# Shaping a helical minibinder against ribosome-binding factor A

The target is ribosome-binding factor A from Petrotogaceae: MSEFRKKMIESEIMKLFNKSYYTLRDPELKGHMVNTNYVKLAKDKSYVDVYVSALDGDMEKIVKKLNKAQGFFRKIIAENIRMFKVPEVRFHIDQGLQASVKVHKLLDSIEYSDENKDEQDDKSDE

The starting binder is a 67-residue minibinder with two helices joined by a loop: SEEESEEEEEEKERLLNQFMYLMNRIFALLYELANSDDEDSEEIEARIKILIKQAKEVKKELDKFDQ

Predicted complex (target, then binder):
């Protein structure tokens, strides 16, 4: 029962966060098609680890922005999921996809038809 | 008008749901690709390319709702 409910909460967090990435006003997050691939809720529910990837963009910058917005995501959990305590939210790069050469090669090949040279991004917030 | 705003929100929600479905499928296949043998990769890659194209088309429609 506890493990089943934990998995249900993790699934719901994943759905809520994936929807929220598109309602954010930050164009860097919205434009890179960010996805939560899986979520791990701590046994004591004190924190939740959220593993993300994107179809393009700098994953380190994306994760840094997401972690700076932790409060927004905690509010989403508080408003939509009944829990005794709202966990701390920690965003991480999904290393499983990040490490895959086949995935990177495929995603790079898809960008060839829409060459976007946004090399000059302003580091507006670290 | 209120009626126009409600229709716009309904269309945006429908597109967002379609987009999230496509993204879920894309990333599930990316995981399958990451764990696949080279012999299976081409078929998985072809499926991913189709879905990404569809997701980008839906995203372009969603972007019309942002000023």
């Amino acid at each position: 029962m506890s493990e089943f409910r934990k998995k249900m909460i993790e699934s719901e967090i994943m759905k809520l966060f994936n929807k929220s990435y598109y309602t954010l006003r930050d164009p860097e997050l919205k434009g890179h098609m960010v996805n939560t691939n899986y979520v791990k809720l701590a046994k004591d529910k004190s924190y939740v680890d959220v593993y993300v990837s994107a179809l393009d963009g700098d994953m380190e910058k994306i994760v840094k922005k997401l972690n700076k917005a932790q409060g927004f995501f905690r509010k989403i959990i508080a408003e939509n999921i009944r829990m005794f305590k709202v966990p701390e939210v920690r965003f991480h790069i999904d290393q499983g996809l990040q490490a895959s050469v086949k995935v990177h090669k495929l995603l790079d090949s898809i960008e060839y038809s829409d060459e976007n040279k946004d090399e000059q991004d302003d580091k507006s917030d670290e | 008008s209120e009626e126009e705003s409600e229709e716009e929100e309904e269309e945006k929600e429908r597109l967002l749901n379609q987009f999230m479905y496509l993204m879920n499928r894309i990333f599930a296949l990316l995981y399958e690709l990451a764990n696949s043998d080279d012999e299976d990769s081409e078929e998985i890659e072809a499926r991913i390319k189709i879905l990404i194209k569809q997701a980008k088309e839906v995203k372009k429609e969603l972007d019309k709702f942002d000023q």

The site stretches across several elements of the target. At one end, helical residues N18, K19 and Y22 lie near K30. The middle combines the loop residues M33 and L55 with strand residues N35, N37, S53 and A54. At the other end, a helical stretch presents L97, K102, V103, L106 and I110.

All structures and binding effects described here come from computation, and none has been measured. Substitutions always refer to the binder, and each mutant is built on and compared with the parent, the best design up to that point.

## The helical faces and the middle of the site

E13Q+L33Q+E45T+K49E is expected to reduce affinity. Binder E13 loses its salt bridge to target K19, and glutamine at position 33 only grazes target V103, where leucine lay against K102, V103 and L106. The hydrogen bond from the binder's S36 side chain to K102 also goes. The new T45 and E49 still reach target L106, so the cost more plausibly comes from the lost charge pair and hydrophobic cover.

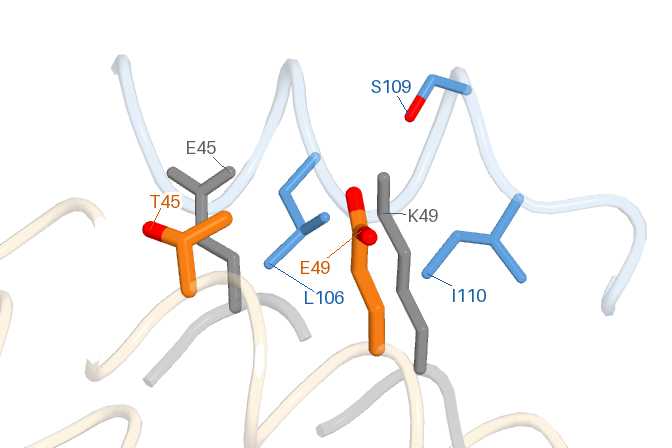
Binder substitutions K49E and E45T beside target L106, S109 and I110, with old side chains in gray, new ones in orange and target residues in blue. Only one of the repeated predictions is pictured each time, with dashes for its possible hydrogen bonds; the text follows the consensus of the predictions, so the two can differ.

With M23F+D66G, predicted affinity falls sharply, and the binder cannot be placed on the target with any confidence. In the parent, M23 rests on target M33 and D66 forms a salt bridge with target K30. A rigid ring may fit poorly where flexible methionine sat, while glycine removes the charge and can loosen a helix end. Either could be responsible.

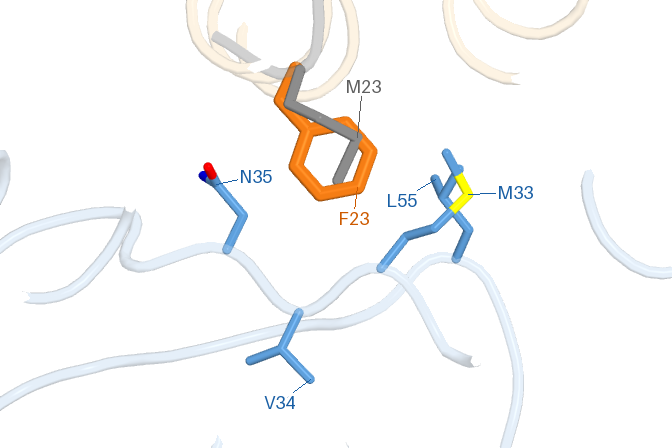
Binder M23F with target M33, V34, N35 and L55.

F19W+F27E+L33Q+I52F is also expected to reduce affinity greatly, again leaving no reliable model of the complex. The parent's F27 nestles among target N35, S53, A54, L55 and L97, and glutamate would put a charge into that sheltered space. The mutant also makes position 33 polar and adds bulk at positions 19 and 52, which face target Y22/M33 and L55/I110 respectively, so no single cause stands out.

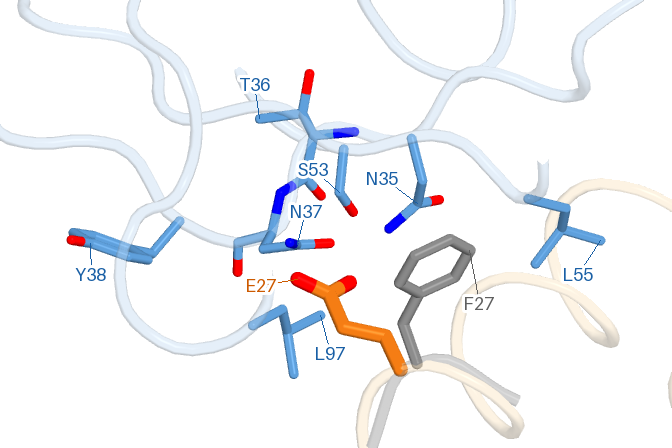
Binder F27E, overlaid on the parent's pose, with target N35, N37, S53, L55 and L97.

## The loop and the far ends of the helices

S36Q+D37Y leaves predicted affinity about the same. Binder S36 hydrogen-bonds to target K102, whereas Q36 only brushes it, and position 37 stays marginal as either residue. Binder D38 also loses its salt bridge to K102, and L33 slips off target L106. That these losses cost so little suggests that this particular arrangement around the lysine is dispensable.

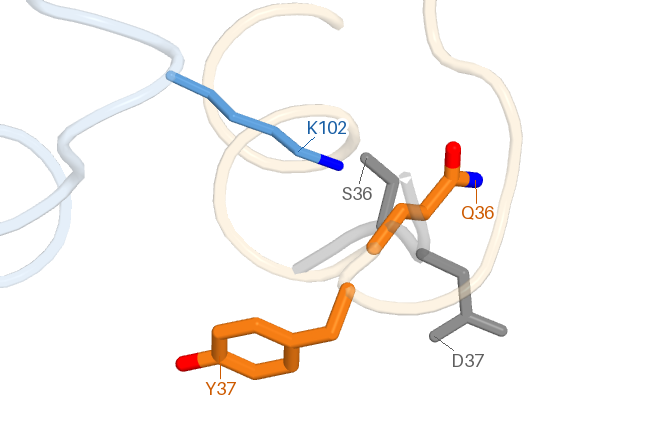
Binder S36Q and D37Y near target K102.

For E13K+L62M, predicted affinity is essentially unchanged. Lysine gives up the salt bridge to target K19, and M62 makes much less contact with target Y22 than leucine did. Binder M20 now reaches Y22, perhaps compensating, while F27 loses touch with target S53. Since even a charge reversal is tolerated, the E13 salt bridge looks a less likely explanation for the first mutant's decline.

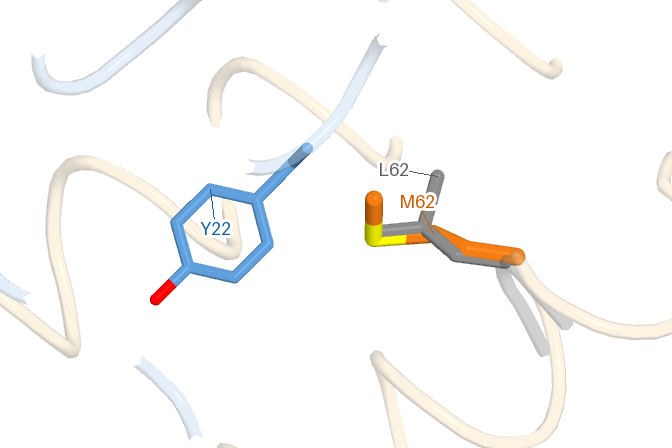
Binder L62M next to target Y22.

## Around target Y22 and L106

M20L+K49R is expected to enhance affinity. Where methionine touched only target K19, branched L20 meets both K19 and the ring of Y22. R49 keeps lysine's contacts with target L106 and I110 and adds a hydrogen bond to S109. Arginine suits such an edge, since its hydrocarbon stem can cover nonpolar residues while its tip reaches a hydroxyl. Either substitution may supply the gain, and both pass into the new parent.

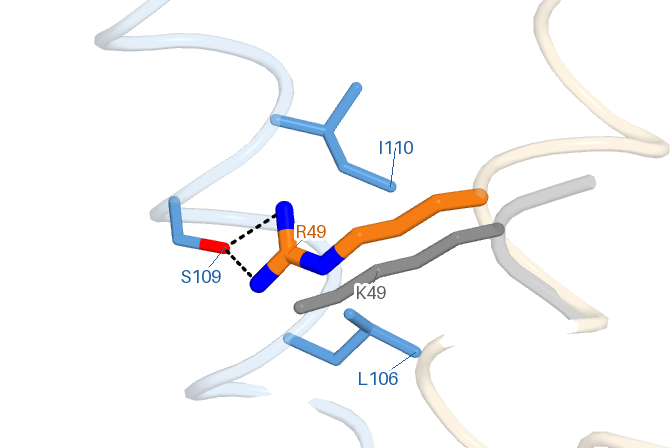
Binder K49R alongside target L106, S109 and I110.

Predicted affinity drops steeply for E13V+F19Y+F27L. Leucine at position 27 touches only target N37, abandoning the pocket that phenylalanine filled. Binder Y19 keeps target M33 but loses Y22, as does L20, and V13 has no lasting partner. Given that position 13 has already tolerated losing its salt bridge, the emptied pocket is the leading suspect, although the changes around Y22 may contribute.

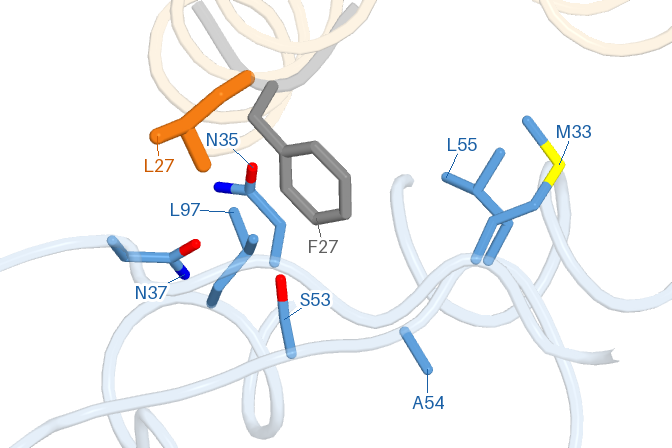
Binder F27L among target N35, N37, S53, A54, L55 and L97.

L20R+R49G+A55R lowers predicted affinity. R20 leaves target K19 and Y22 for N18, and G49 has no side chain to reach L106, I110 or S109. Binder R55 does gain a hydrogen bond to the backbone of target H32 and a contact with L55, but binder residues 19 and 56 lose target M33. The new contacts apparently cannot repay those surrendered, and glycine may also weaken the second helix.

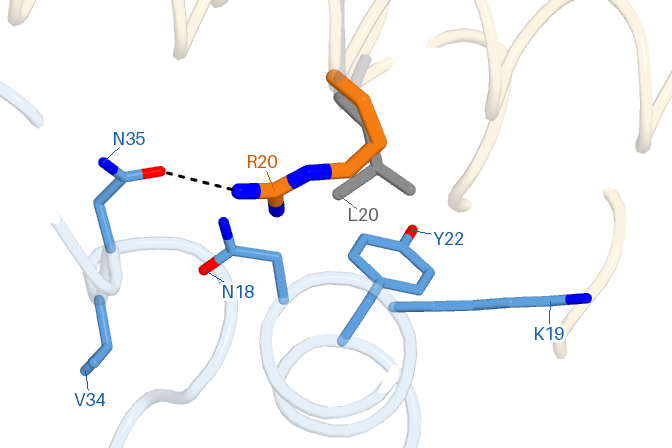
Binder L20R with target N18, K19 and Y22.

L16I+L20M+I52V+D66Y is likewise expected to reduce affinity. Restoring methionine at position 20 forfeits the contact with target Y22. Tyrosine at position 66 trades the salt bridge with target K30 for a contact with R25, and binder K59 lets go of K30 too. I16 still touches target K19, and V52 favors target I110 over L55. A looser hold on Y22 and K30 is a reasonable explanation.

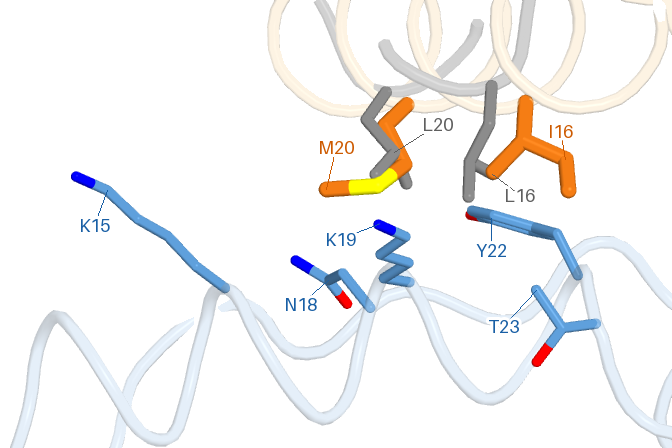
Binder L20M and L16I facing target N18, K19 and Y22.

With L20V+M23F, predicted affinity falls a long way. The shorter V20 reaches target N18 and K19 but misses Y22. F23 touches more of the target than methionine did, adding N35 and L55 to M33, yet binder K59 loses target K30 and binder S41 loses its hydrogen bond to K102. The ring may be wedging the binder out of its preferred position. Both mutants containing M23F fare badly, though neither tests it alone.

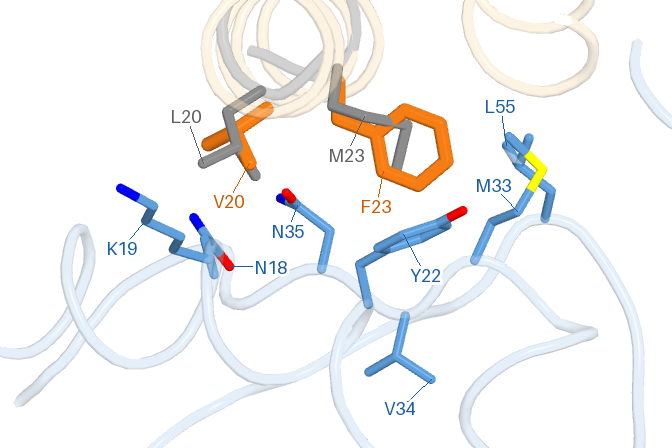
Binder M23F and L20V with target N18, K19, Y22, M33, N35 and L55.

## Target K102 and the central pocket

Predicted affinity rises with Y31S+D38G+S41D. Binder D41 lies against target K102 and forms a salt bridge where serine offered a hydrogen bond, taking over the charge pairing that D38 gives up. The backbone of binder L33 also gains a hydrogen bond to K102.

Meanwhile, S31 sheds tyrosine's contacts with target N37 and D94 and scarcely reaches L97, and a few neighboring contacts disappear too. An acid on a helix may hold the lysine better than one on a loop, or the smaller residues may let the binder settle more comfortably. All three substitutions are carried forward.

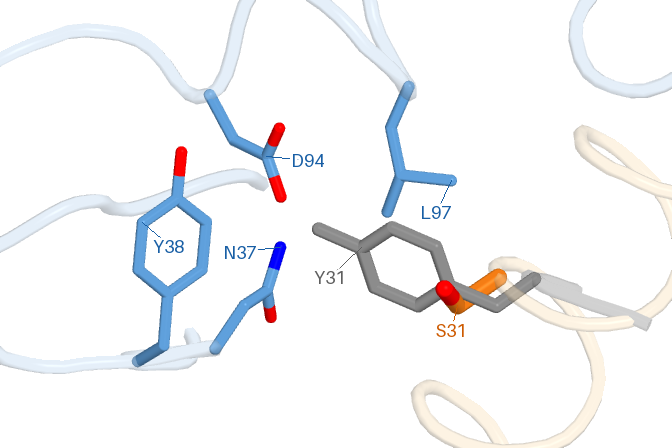
Binder Y31S near target N37, Y38, D94 and L97.

I52V+K56R makes no appreciable difference to predicted affinity, and the parent stays. Valine preserves isoleucine's contacts with target L55 and I110. Arginine, like the parent's lysine, leans on target M33 and pairs with D114. Both conservative swaps retain the chemistry that their surroundings seem to need.

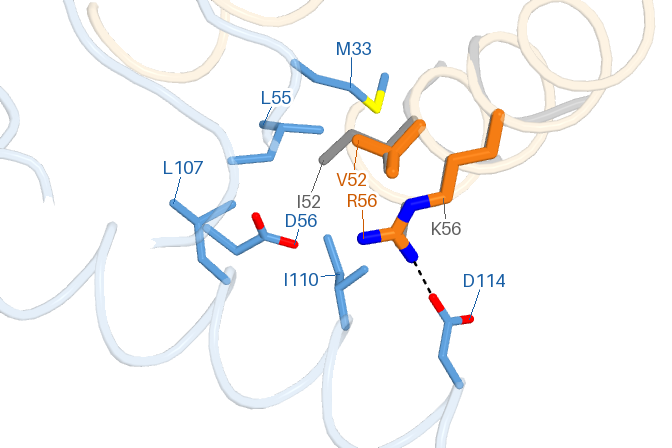
Binder K56R and I52V with target M33, L55, I110 and D114.

F27Y+L33Q is expected to reduce affinity substantially. Tyrosine stays in the pocket and even hydrogen-bonds to the backbone of target M33 and L55, though it loses A54. Q33 still touches target K102 but gives up V103 and the backbone hydrogen bond to K102. Burying a hydroxyl means stripping away its water, which new hydrogen bonds do not always repay. The polar residue at position 33 could equally be to blame.

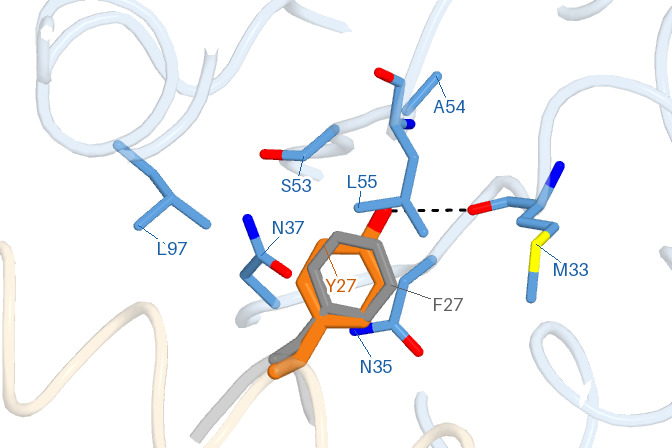
Binder F27Y among target M33, N35, S53, A54, L55 and L97.

## The hydrophobic face and its rim

K12R+F19V+I52V+F65L is expected to enhance affinity, and all four substitutions join the parent. Positions 12 and 65 have no persistent target contact before or after, and V52 keeps target L55 and I110. V19 retains target Y22 but releases M33, as does binder K56. Elsewhere, binder M23 gains target L55, F27 regains L97 and L30 reaches L107. Trimming bulk may let the first helix sit closer, although effects within the binder's own fold cannot be excluded.

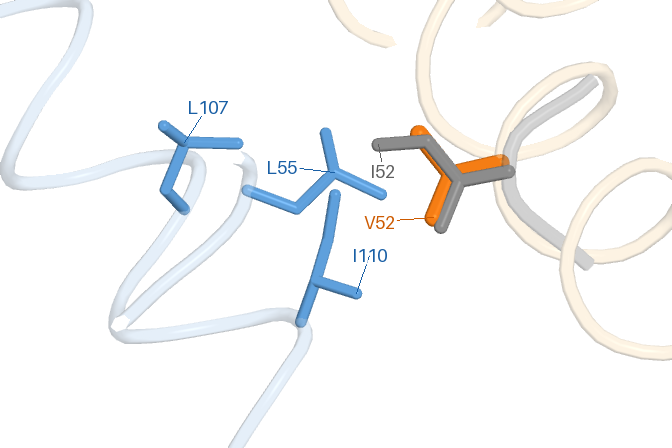
Binder I52V beside target L55, L107 and I110.

Predicted affinity holds roughly steady with S36G+K56R+K60R, so these are not kept. Binder R56 adds a salt bridge to target D56 alongside the existing one to D114, while position 60 remains out of regular contact. On the other side, binder residues 33 and 36 lose their backbone hydrogen bonds to target K102. The gain and losses may cancel, or these polar contacts may each be worth little.

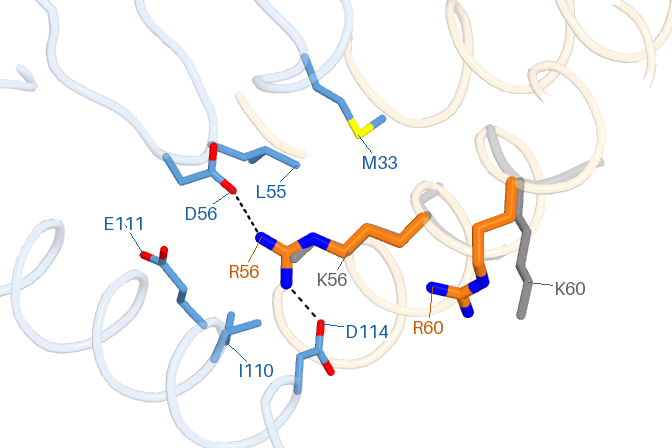
Binder K56R and K60R with target M33, D56, E111 and D114.

L16Y+V19E+F27S+A34M brings a large fall in predicted affinity, and no dependable bound arrangement emerges. Serine is far too small to fill the pocket of binder F27, and glutamate puts a charge where V19 met target Y22. Tyrosine adds bulk beside target K19 and Y22, as does methionine where alanine just cleared G96, L97, S100 and V103. Any of these could disrupt the fit.

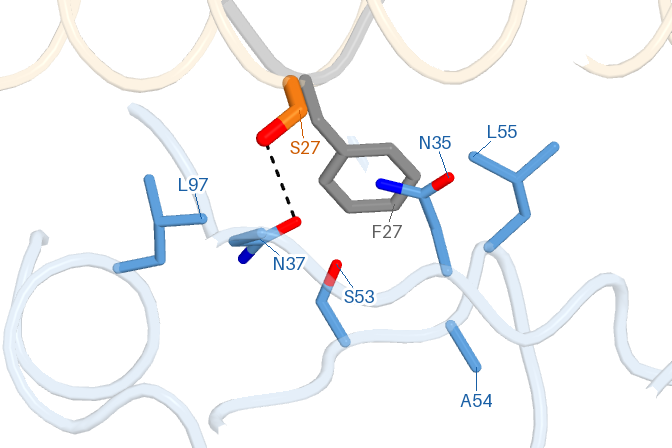
Binder F27S with target N35, N37, S53, A54, L55 and L97.

For R12H+L16F+S36Q, predicted affinity falls markedly. Position 12 still has no stable partner, and Q36 keeps the backbone hydrogen bond to target K102. F16 retains leucine's contacts with target K19 and Y22 and adds T23. The contacts do not explain the drop, though crowding by the larger ring is one possibility.

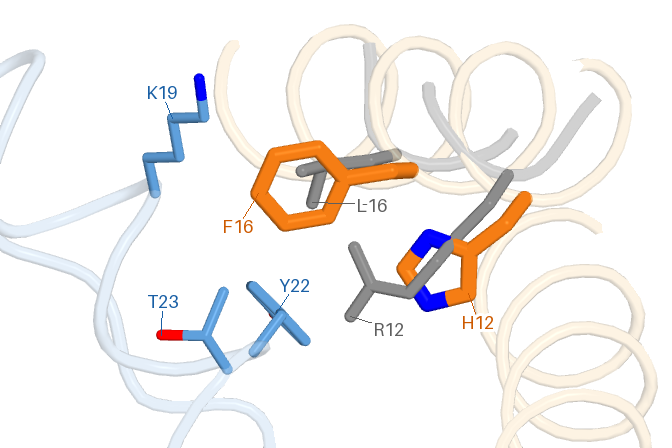
Binder L16F and R12H with target K19, Y22 and T23.

## What this target wants

The best design carries K12R+F19V+M20L+Y31S+D38G+S41D+K49R+I52V+F65L. It is expected to bind far better than the starting design, and its interface is modelled with confidence.

Its sequence is: SEEESEEEEEERERLLNQVLYLMNRIFALLSELANSDGEDDEEIEARIRILVKQAKEVKKELDKLDQ

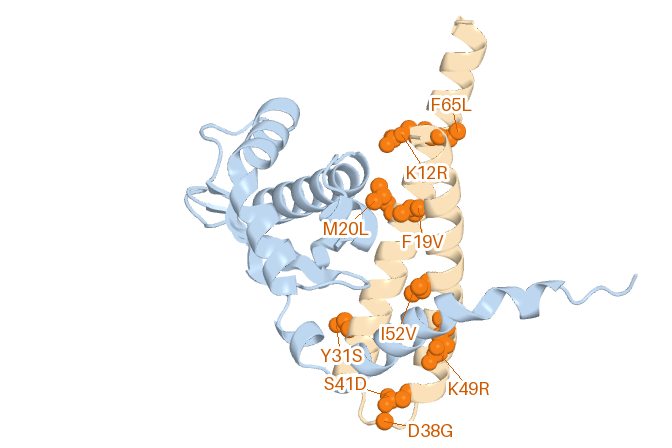
The final complex, with the target in pale blue, the binder in pale orange and side chains that differ from the start as orange spheres.

The predictions favor a hydrophobic face centered on binder F27, in the pocket formed by target N35, S53, A54, L55 and L97. Every mutant that replaces this phenylalanine fares much worse, though always with other substitutions present. Around it, the favored design has flexible M23 against target M33 and L55, and leucines at positions 30 and 33 against V103 and its neighbors. Medium or small aliphatic residues suit the flanks: L16, V19 and L20 around target Y22, and I48 with valine or isoleucine at 52 along target L106, L55 and I110.

At the rim, the predictions favor an acid at binder position 41 for target K102, arginine at 49 for L106, I110 and S109, a basic residue at 56 for D114, and D66 for K30. Binder position 13 and loop positions 36 and 37 look more forgiving, and position 31 does not need its ring.

The changes to avoid, judging by the mutants that contain them, are aromatic residues at binder positions 16 and 23, glutamine at 33, and replacements at 20 that lose target Y22. An extra contact or hydrogen bond is no guarantee of higher predicted affinity, and the favored designs are those whose side chains fit the hydrophobic center without crowding it.